User: The target is an HPr domain-containing protein from Paenibacillus, and the binder is an antibody Fv.

Target sequence: MKKTFIVKNTDGLHYRPASLIVEIAQQAPCSLKLIKEGKTANPASMMSILKLGVKYGEAITIETEGDHAESILDAIGRIIETNEE

Starting design: VH: QVQLQESGPGLVKPSETLSLTCTVSGGFDPLYSYSWIRQPPGKGLEWIGYIRFFGRTNYNPSLKSRVTISVDTAKNQFSLNLNSVTAADTAVYYCARFWLFGGKKNPEDYDRNVWGQGTPVTVSS VL: DIVMTQSPLSLPVTPGEPASMSCRSSQSLLDLDGDNELDWYLQKPGQSPQLLIYLASNRASGVSDRFSGSGSGTNFTLKISRVEAEDVGVYYCMQDLMDTITFGPGTKVDIK

Structure prediction before any mutation:
Amino acid sequence: MKKTFIVKNTDGLHYRPASLIVEIAQQAPCSLKLIKEGKTANPASMMSILKLGVKYGEAITIETEGDHAESILDAIGRIIETNEE
Amino acid sequence: QVQLQESGPGLVKPSETLSLTCTVSGGFDPLYSYSWIRQPPGKGLEWIGYIRFFGRTNYNPSLKSRVTISVDTAKNQFSLNLNSVTAADTAVYYCARFWLFGGKKNPEDYDRNVWGQGTPVTVSS
Amino acid sequence: DIVMTQSPLSLPVTPGEPASMSCRSSQSLLDLDGDNELDWYLQKPGQSPQLLIYLASNRASGVSDRFSGSGSGTNFTLKISRVEAEDVGVYYCMQDLMDTITFGPGTKVDIK
């Protein structure tokens, strides 16, 4: 499954949202990719996610395949679109 | 709205295993942790441990050797096993879920942290 | 492990007057995003705990603006601007910084 989200977290994918993505990715029973402008991050690596440099208002594509793929995609999408304000 | 409900025996014999189940209406959500907390009569709250959506657990170090928390996502349930109980384990046992994502405002999510009603458990012969 | 302490442990109050209580942690509760992972709960007699304040200073939905939280790092304060009879109960601080959760011992608020 594949879905594109607009980042609505005003600080982008900083430490807390990135740490939640890492936790989900490390435990997920499916494959997971984070893609920005043709660059793929390892979602189980904090440094890889932070190096994408995803900012407020930018698009990121999430791709999942396998068991629980839809629920995982939706959970990560909520992390990306949650505004802390 | 999500509701949490504890179930299990109210009386357990010393040296036996206390087994409780929490039913989560609406099912599990990856953005929450699911905890067991207890409160002995007239005393404060003590966190027992949590389980995450995919089965990751962590436990209170003082209880860790006796505690197992598990999840059954098909039944919308997570469970507590506390081994080798004594009178000191007499308490009200709560299940609760805690929002993992930070932020000062949750848009229209009034269920940031949700607690069950609690179930009293007595350890006695 | 993070140790949580609260003072006073017992706080007799008069309705209409302000009240204040404190919570102290053995180590800083600031996370990497600069948020204090400190929540306040009220447990009214015979009830489950209810969330009052999250991340040190944010009121939970439906909580009266008579309640305010402040502080950072290791020292936190909960204030009630004007105590009402419905405020009776035990107030717990809770830390959720690490992979563990710790409650403070509670401050019991009673009417004089």

Which site on the target are we looking at?

Reply: A largely helical surface, running from Tyr15 to Gln27 and from Ser71 to Ile79, bordered by loop residues such as His14, Pro29, His68 and Thr82 to Glu85. The structures and binding outcomes here are all computed, not measured. Numbering is sequential along each chain. Binder residues carry VH or VL, and unmarked residues are the target's.

User: Is the binder predicted to bind worse after VH G102K than the starting design does?

Reply: No, it is predicted to bind about the same. This puts a long, positive side chain in place of a glycine in CDR-H3. Neither version settles into a reliable pose, so there are no contacts to compare, and the start remains the running best.

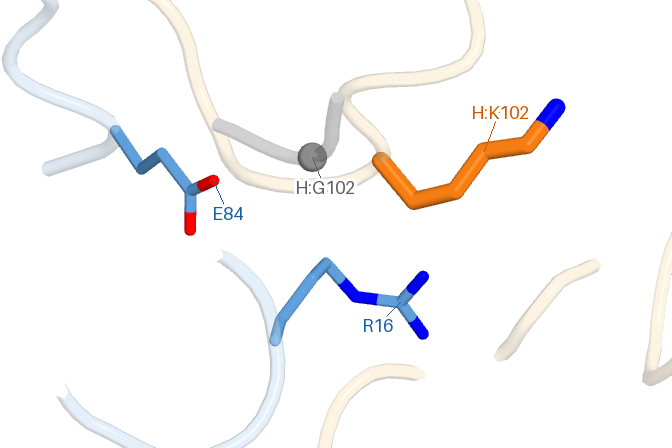
VH G102K with target Arg16 and Glu84, showing the old residue in gray, the new one in orange and the target's residues in blue. Throughout, dashed lines are the polar contacts of just the one model drawn; some don't hold up in repeat predictions, and the text doesn't count them.

User: Does VH R52H help or hurt?

Reply: It hurts predicted binding. This CDR-H2 arginine becomes a shorter, mostly neutral histidine. With the pose uncertain before and after, no particular contact can be blamed.

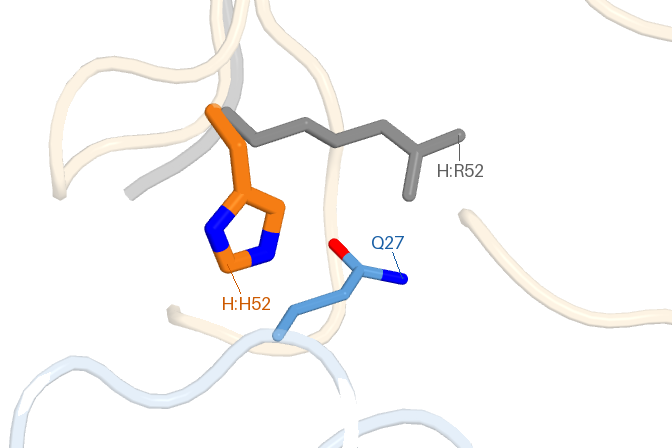
VH R52H with target Gln27, the old binder laid onto the new pose.

User: Would you tag the VH R52Q design better, worse or a tie?

Reply: Worse, by prediction. Glutamine can still hydrogen bond, but the complex again lacks a dependable pose. Both replacements give up arginine's reach and charge, which may be what matters, so VH Arg52 stays.

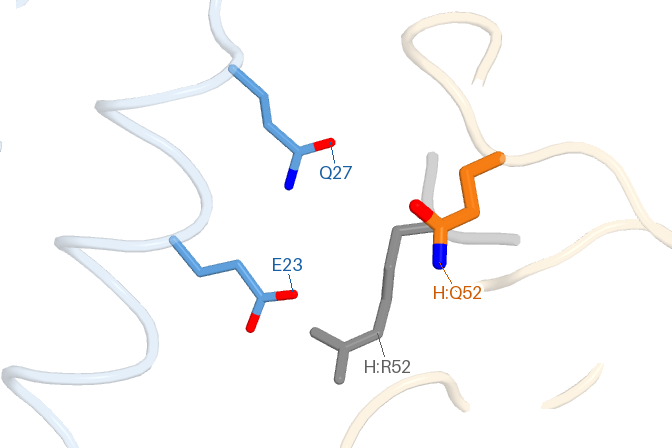
VH R52Q with target Glu23 and Gln27.

User: Does VH K104R strengthen or weaken the complex?

Reply: It weakens the modelled complex. The substitution keeps the positive charge in CDR-H3 and swaps an amine for a broader guanidinium group. Neither design docks convincingly, so the cause is unclear.

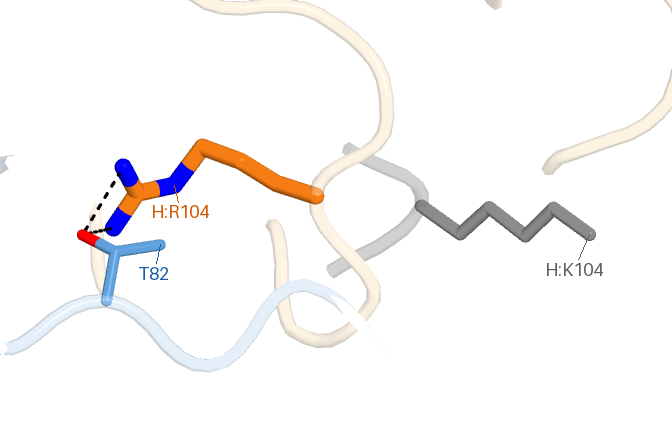
VH K104R with target Thr82, the old binder overlaid on the new pose.

User: Is VH F54K expected to bind worse than the running best?

Reply: Yes, it is expected to bind worse. An aromatic ring in CDR-H2 gives way to a flexible, charged chain. Losing hydrophobic surface could be the cost, but there is no trustworthy pose to check that against.

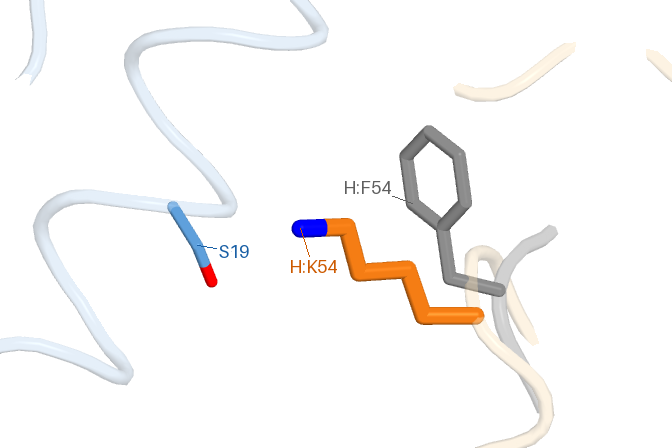
VH F54K with target Ser19, the old binder superimposed on the new pose.

User: Does VH K105Y help or hurt?

Reply: The prediction is that it hurts. This makes the opposite trade, charge for an aromatic ring, in CDR-H3. The binder's placement stays unresolved and offers no explanation. The start is still the running best.

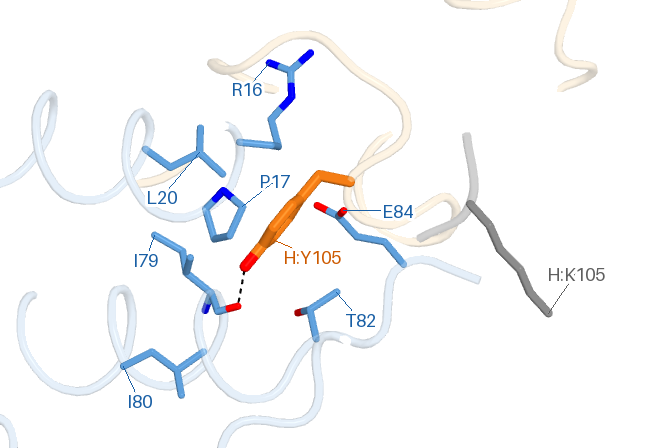
VH K105Y with target residues including Arg16, Leu20, Ile79 and Glu84, the old binder laid onto the new pose.

User: How would you tag VH F101L: better, worse or tie?

Reply: Better, and by a large predicted margin. With phenylalanine at this CDR-H3 position there is no reliable pose, and with leucine one emerges. VH Leu101 rests against Pro17, Leu20, Ile79 and Thr82, and its backbone hydrogen bonds to Arg16. A smaller, branched side chain probably fits this mostly hydrophobic patch more easily than a rigid ring. This design becomes the running best.

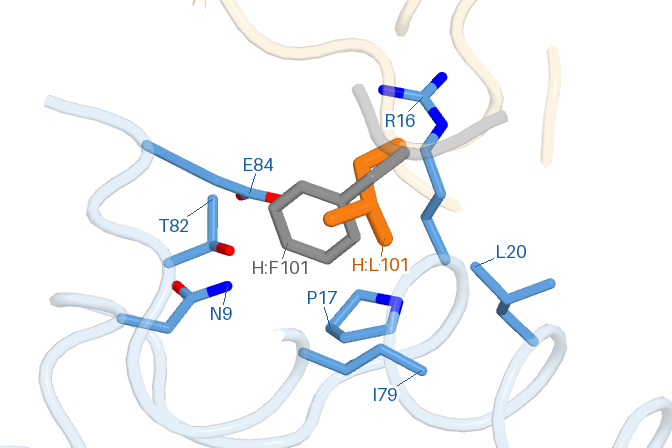
VH F101L with target residues including Arg16, Pro17, Leu20, Ile79 and Thr82.

User: Does VH P30I strengthen or weaken the complex?

Reply: It strengthens it, according to the prediction. In CDR-H1, VH Pro30 touches only Ala75, while isoleucine also reaches Ile24, Ser71 and Ile72. That fuller hydrophobic packing across the helices is the likely gain. CDR-H2 adjusts too: VH Phe54 leaves Ile24 for Ala28, Pro29 and His68, and VH Arg56 loses a backbone hydrogen bond to Gln27. The substitution is carried forward alongside VH F101L.

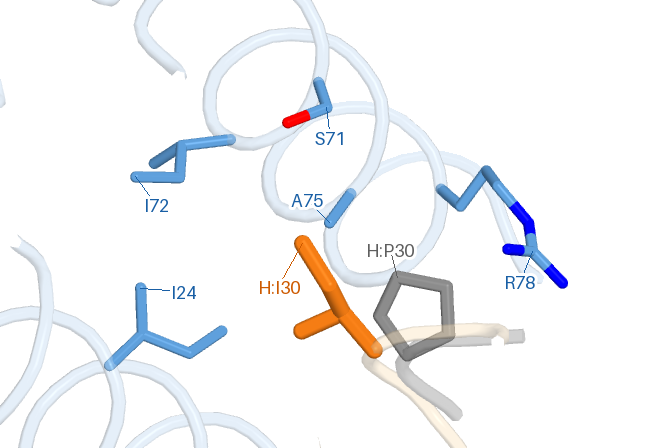
VH P30I with target Ile24, Ser71, Ile72, Ala75 and Arg78.

User: Is predicted binding worse after VL D33Y?

Reply: Yes, it is worse than for the running best. VL Asp33, in CDR-L1, nestles against His14 and Tyr15, hydrogen bonding to His14 and to the backbone of Tyr15 and Arg16. Tyrosine gives up those bonds, lying against Tyr15 and Arg16 and bonding to Ser19 instead. VL Asp35 gains a salt bridge with Arg16, while VH Leu101 loses Pro17. The new contacts apparently cannot make up for the aspartate's.

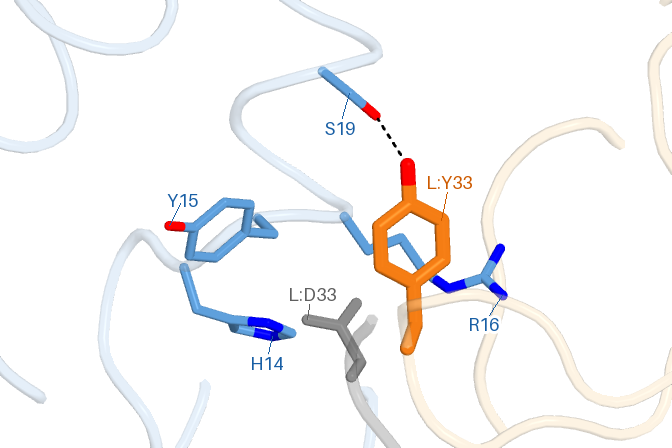
VL D33Y with target His14, Tyr15, Arg16 and Ser19.

User: And does VL D33F help or hurt?

Reply: It hurts in the model. Phenylalanine also leans on Tyr15 and Arg16, but its ring cannot replace the aspartate's hydrogen bonds. VH Leu101 again loses Pro17, and VH Arg56 comes away from Gln27. Backbone NH groups at the start of a helix often pair well with a short carboxylate, which may be why VL Asp33 suits this spot. It stays.

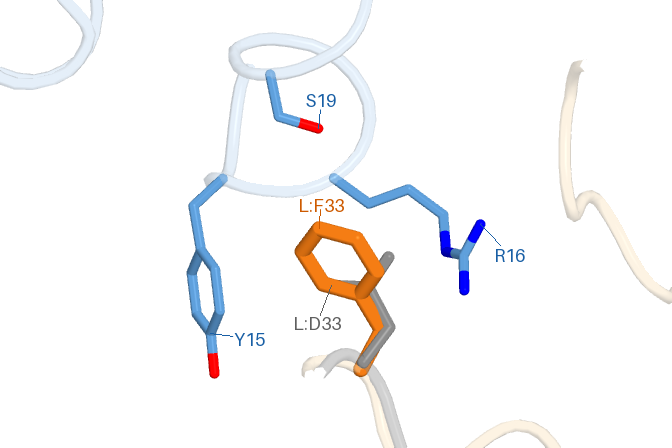
VL D33F with target Tyr15, Arg16 and Ser19, the old binder overlaid on the new pose.

User: What tag does VH G102K get on the current running best: better, worse or tie?

Reply: Better, as predicted on this background. VH Gly102 only grazes Arg16 and Glu84, whereas VH Lys102 hydrogen bonds to Arg16 through its backbone. Nearby, VH Leu101 gains Glu84, VH Lys105 bonds to the backbone of Glu85, and VL Asp35 forms a salt bridge with Arg16, though VH Phe54 loses Ala28.

The new lysine makes no salt bridge, so the benefit may come from how it sets the loop. Its earlier tie suggests that it needs an already seated binder to pay off. This is the new running best.

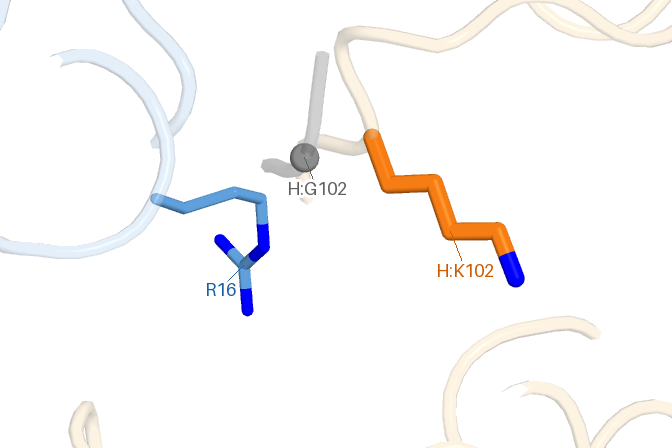
VH G102K with target Arg16.

User: Does VH F54W strengthen or weaken the complex?

Reply: It greatly weakens the predicted complex. VH Phe54 sits against Gln27, Pro29, His68 and Ile72, and tryptophan keeps all but Gln27. The damage spreads to CDR-H1, where VH Ile30 loses Ile24 and Ser71, and VH Leu31 loses Leu20. The larger ring seems to prop the neighboring loop away from the helices, so phenylalanine stays.

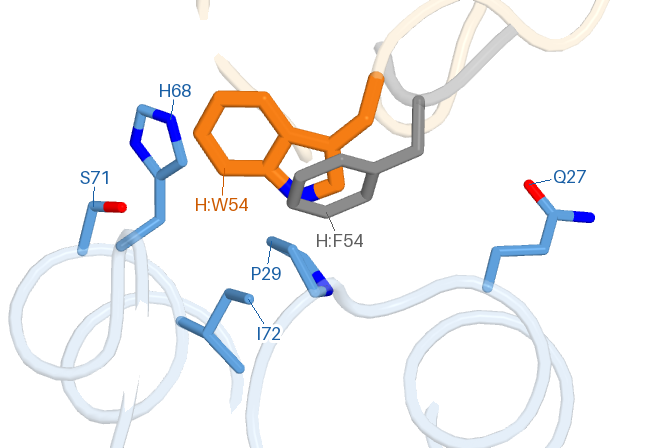
VH F54W with target Gln27, Pro29, His68, Ser71 and Ile72.

User: Is VH P107Q expected to bind worse than the running best?

Reply: No, it is expected to bind about the same. Neither proline nor glutamine makes lasting contact with the target from this part of CDR-H3, which plausibly explains the indifference. The running best is unchanged.

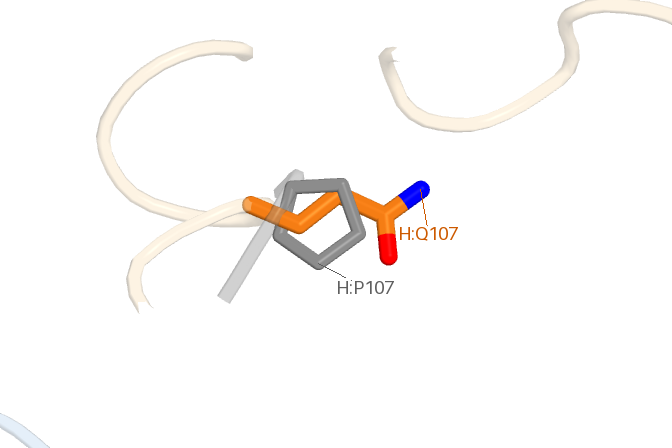
VH P107Q, with no target residue close enough to be drawn.

User: Does VH R52P help or hurt?

Reply: It hurts predicted binding severely. In the running best, VH Arg52 forms a salt bridge with Glu23, and with proline the binder no longer finds a reliable pose at all. Proline removes the charge and may also distort CDR-H2. Histidine and glutamine lack that charge too, which fits a preference for arginine, although those designs had no settled pose to confirm it.

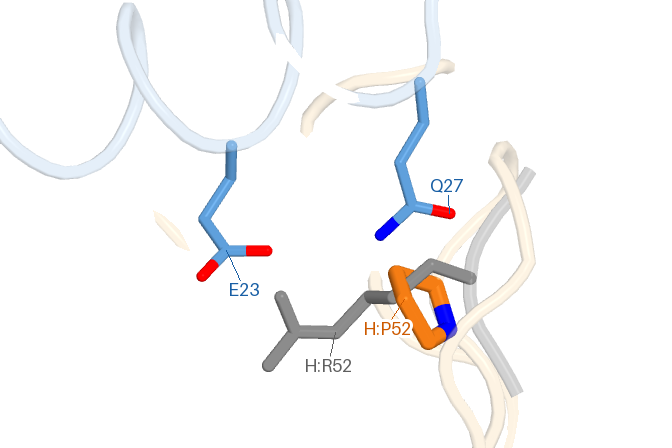
VH R52P with target Glu23 and Gln27.

User: Is the VL D33V design better, worse or a tie?

Reply: Worse, in the prediction. Valine is close to aspartate in size but nonpolar, and it merely brushes His14 and Arg16. The hydrogen bonds to His14 and the Tyr15 and Arg16 backbone disappear, as does a backbone bond between VH Lys104 and Glu84. Since small and large replacements both fall short, the missing carboxylate is a likelier cause than bulk alone.

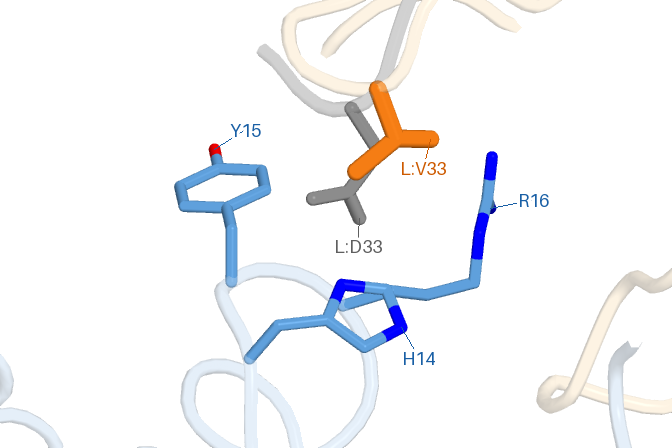
VL D33V with target His14, Tyr15 and Arg16.

User: Does VH L100F strengthen or weaken the complex?

Reply: It sharply weakens the modelled complex. VH Leu100, in CDR-H3, rests on Leu20, but phenylalanine holds no stable contact with the target. VH Leu31 also loses Leu20, VH Leu101 loses Thr82, and VH Arg56 no longer lies against Gln27. The ring probably cannot fit where the leucine does and unsettles the loops around it. VH Leu100 stays.

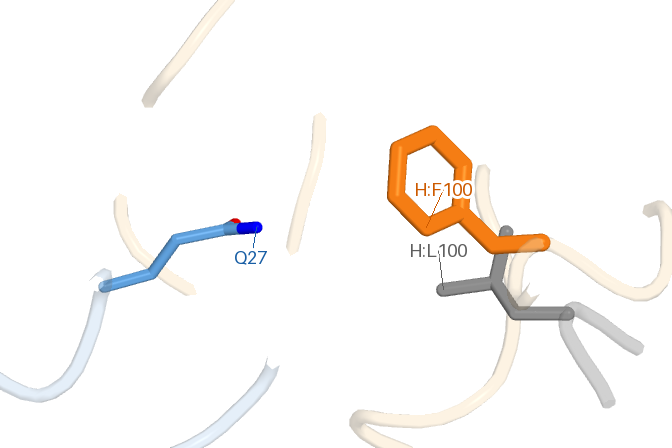
VH L100F with target Gln27, the old binder superimposed on the new pose.

User: Does VH L101I leave predicted binding worse than the running best's?

Reply: No, it comes out about the same. Isoleucine keeps Ile79 and Thr82 and picks up Arg78, while giving up Pro17, Leu20 and Glu84. VH Leu31 also slips off Leu20. The contacts alone don't explain the tie, but the position appears to accept either branched aliphatic side chain. Leucine is kept.

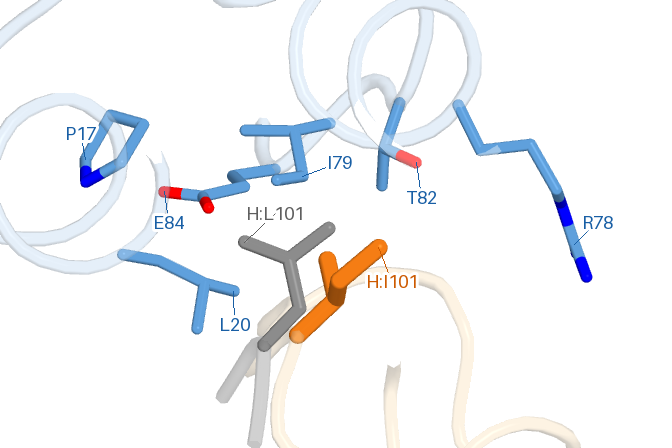
VH L101I with target Pro17, Leu20, Arg78, Ile79, Thr82 and Glu84.

User: Does VH D109G help or hurt?

Reply: Neither, by prediction. VH Asp109, in CDR-H3, only skims Thr82, and glycine makes no lasting contact. VH Leu101 loses Glu84 and VH Lys105 lets go of Glu85, which suggests that those contacts with the target's tail count for little. The running best stands.

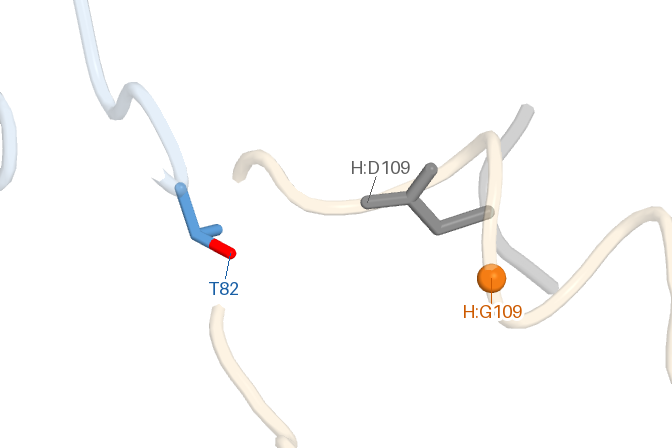
VH D109G with target Thr82.

User: Which design is best overall?

Reply: The one carrying VH F101L, VH P30I and VH G102K. It is predicted to bind far better than the start, though its modelled interface is only moderately confident.

Final design: VH: QVQLQESGPGLVKPSETLSLTCTVSGGFDILYSYSWIRQPPGKGLEWIGYIRFFGRTNYNPSLKSRVTISVDTAKNQFSLNLNSVTAADTAVYYCARFWLLKGKKNPEDYDRNVWGQGTPVTVSS VL: DIVMTQSPLSLPVTPGEPASMSCRSSQSLLDLDGDNELDWYLQKPGQSPQLLIYLASNRASGVSDRFSGSGSGTNFTLKISRVEAEDVGVYYCMQDLMDTITFGPGTKVDIK

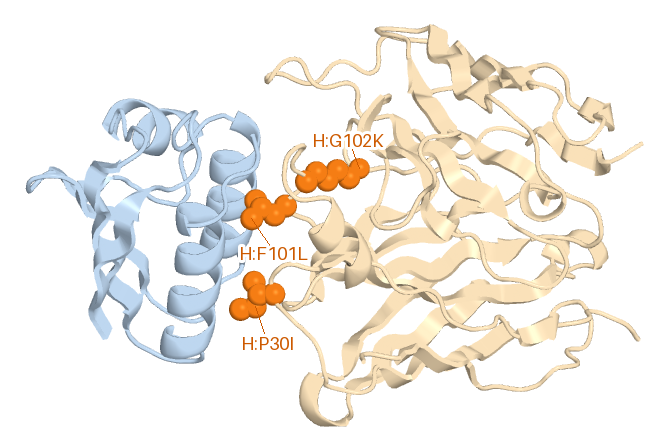
The whole final complex, with the target in pale blue, the binder in pale orange and the side chains that differ from the start as orange spheres.

User: So what does this target want from a binder?

Reply: The predictions favor branched aliphatic side chains on the hydrophobic face around Leu20, Ile24, Ile72, Ala75 and Ile79. That means isoleucine at VH 30, leucine at VH 100, and leucine or isoleucine at VH 101, with VH Leu31 packing alongside. At the edge by Pro29 and His68, they favor phenylalanine at VH 54.

Around that core, they favor matched polar groups: VH Arg52 for Glu23, and VL Asp33 for His14 and the backbone of Tyr15 and Arg16. Lysine at VH 102 helps once the binder is seated. The model also pairs VH Asp29 with Arg78, VH Arg56 with Glu23, and VL Asp31, VL Asp35 and VL Glu37 with Arg16, though no substitution tests those positions. VH 107 and VH 109 tolerate the changes tried.

The predictions argue against phenylalanine at VH 100 or VH 101, tryptophan at VH 54, and giving up VH Arg52 or VL Asp33. With less certainty, because those designs lack a settled pose, they also disfavor lysine at VH 54, arginine at VH 104 and tyrosine at VH 105.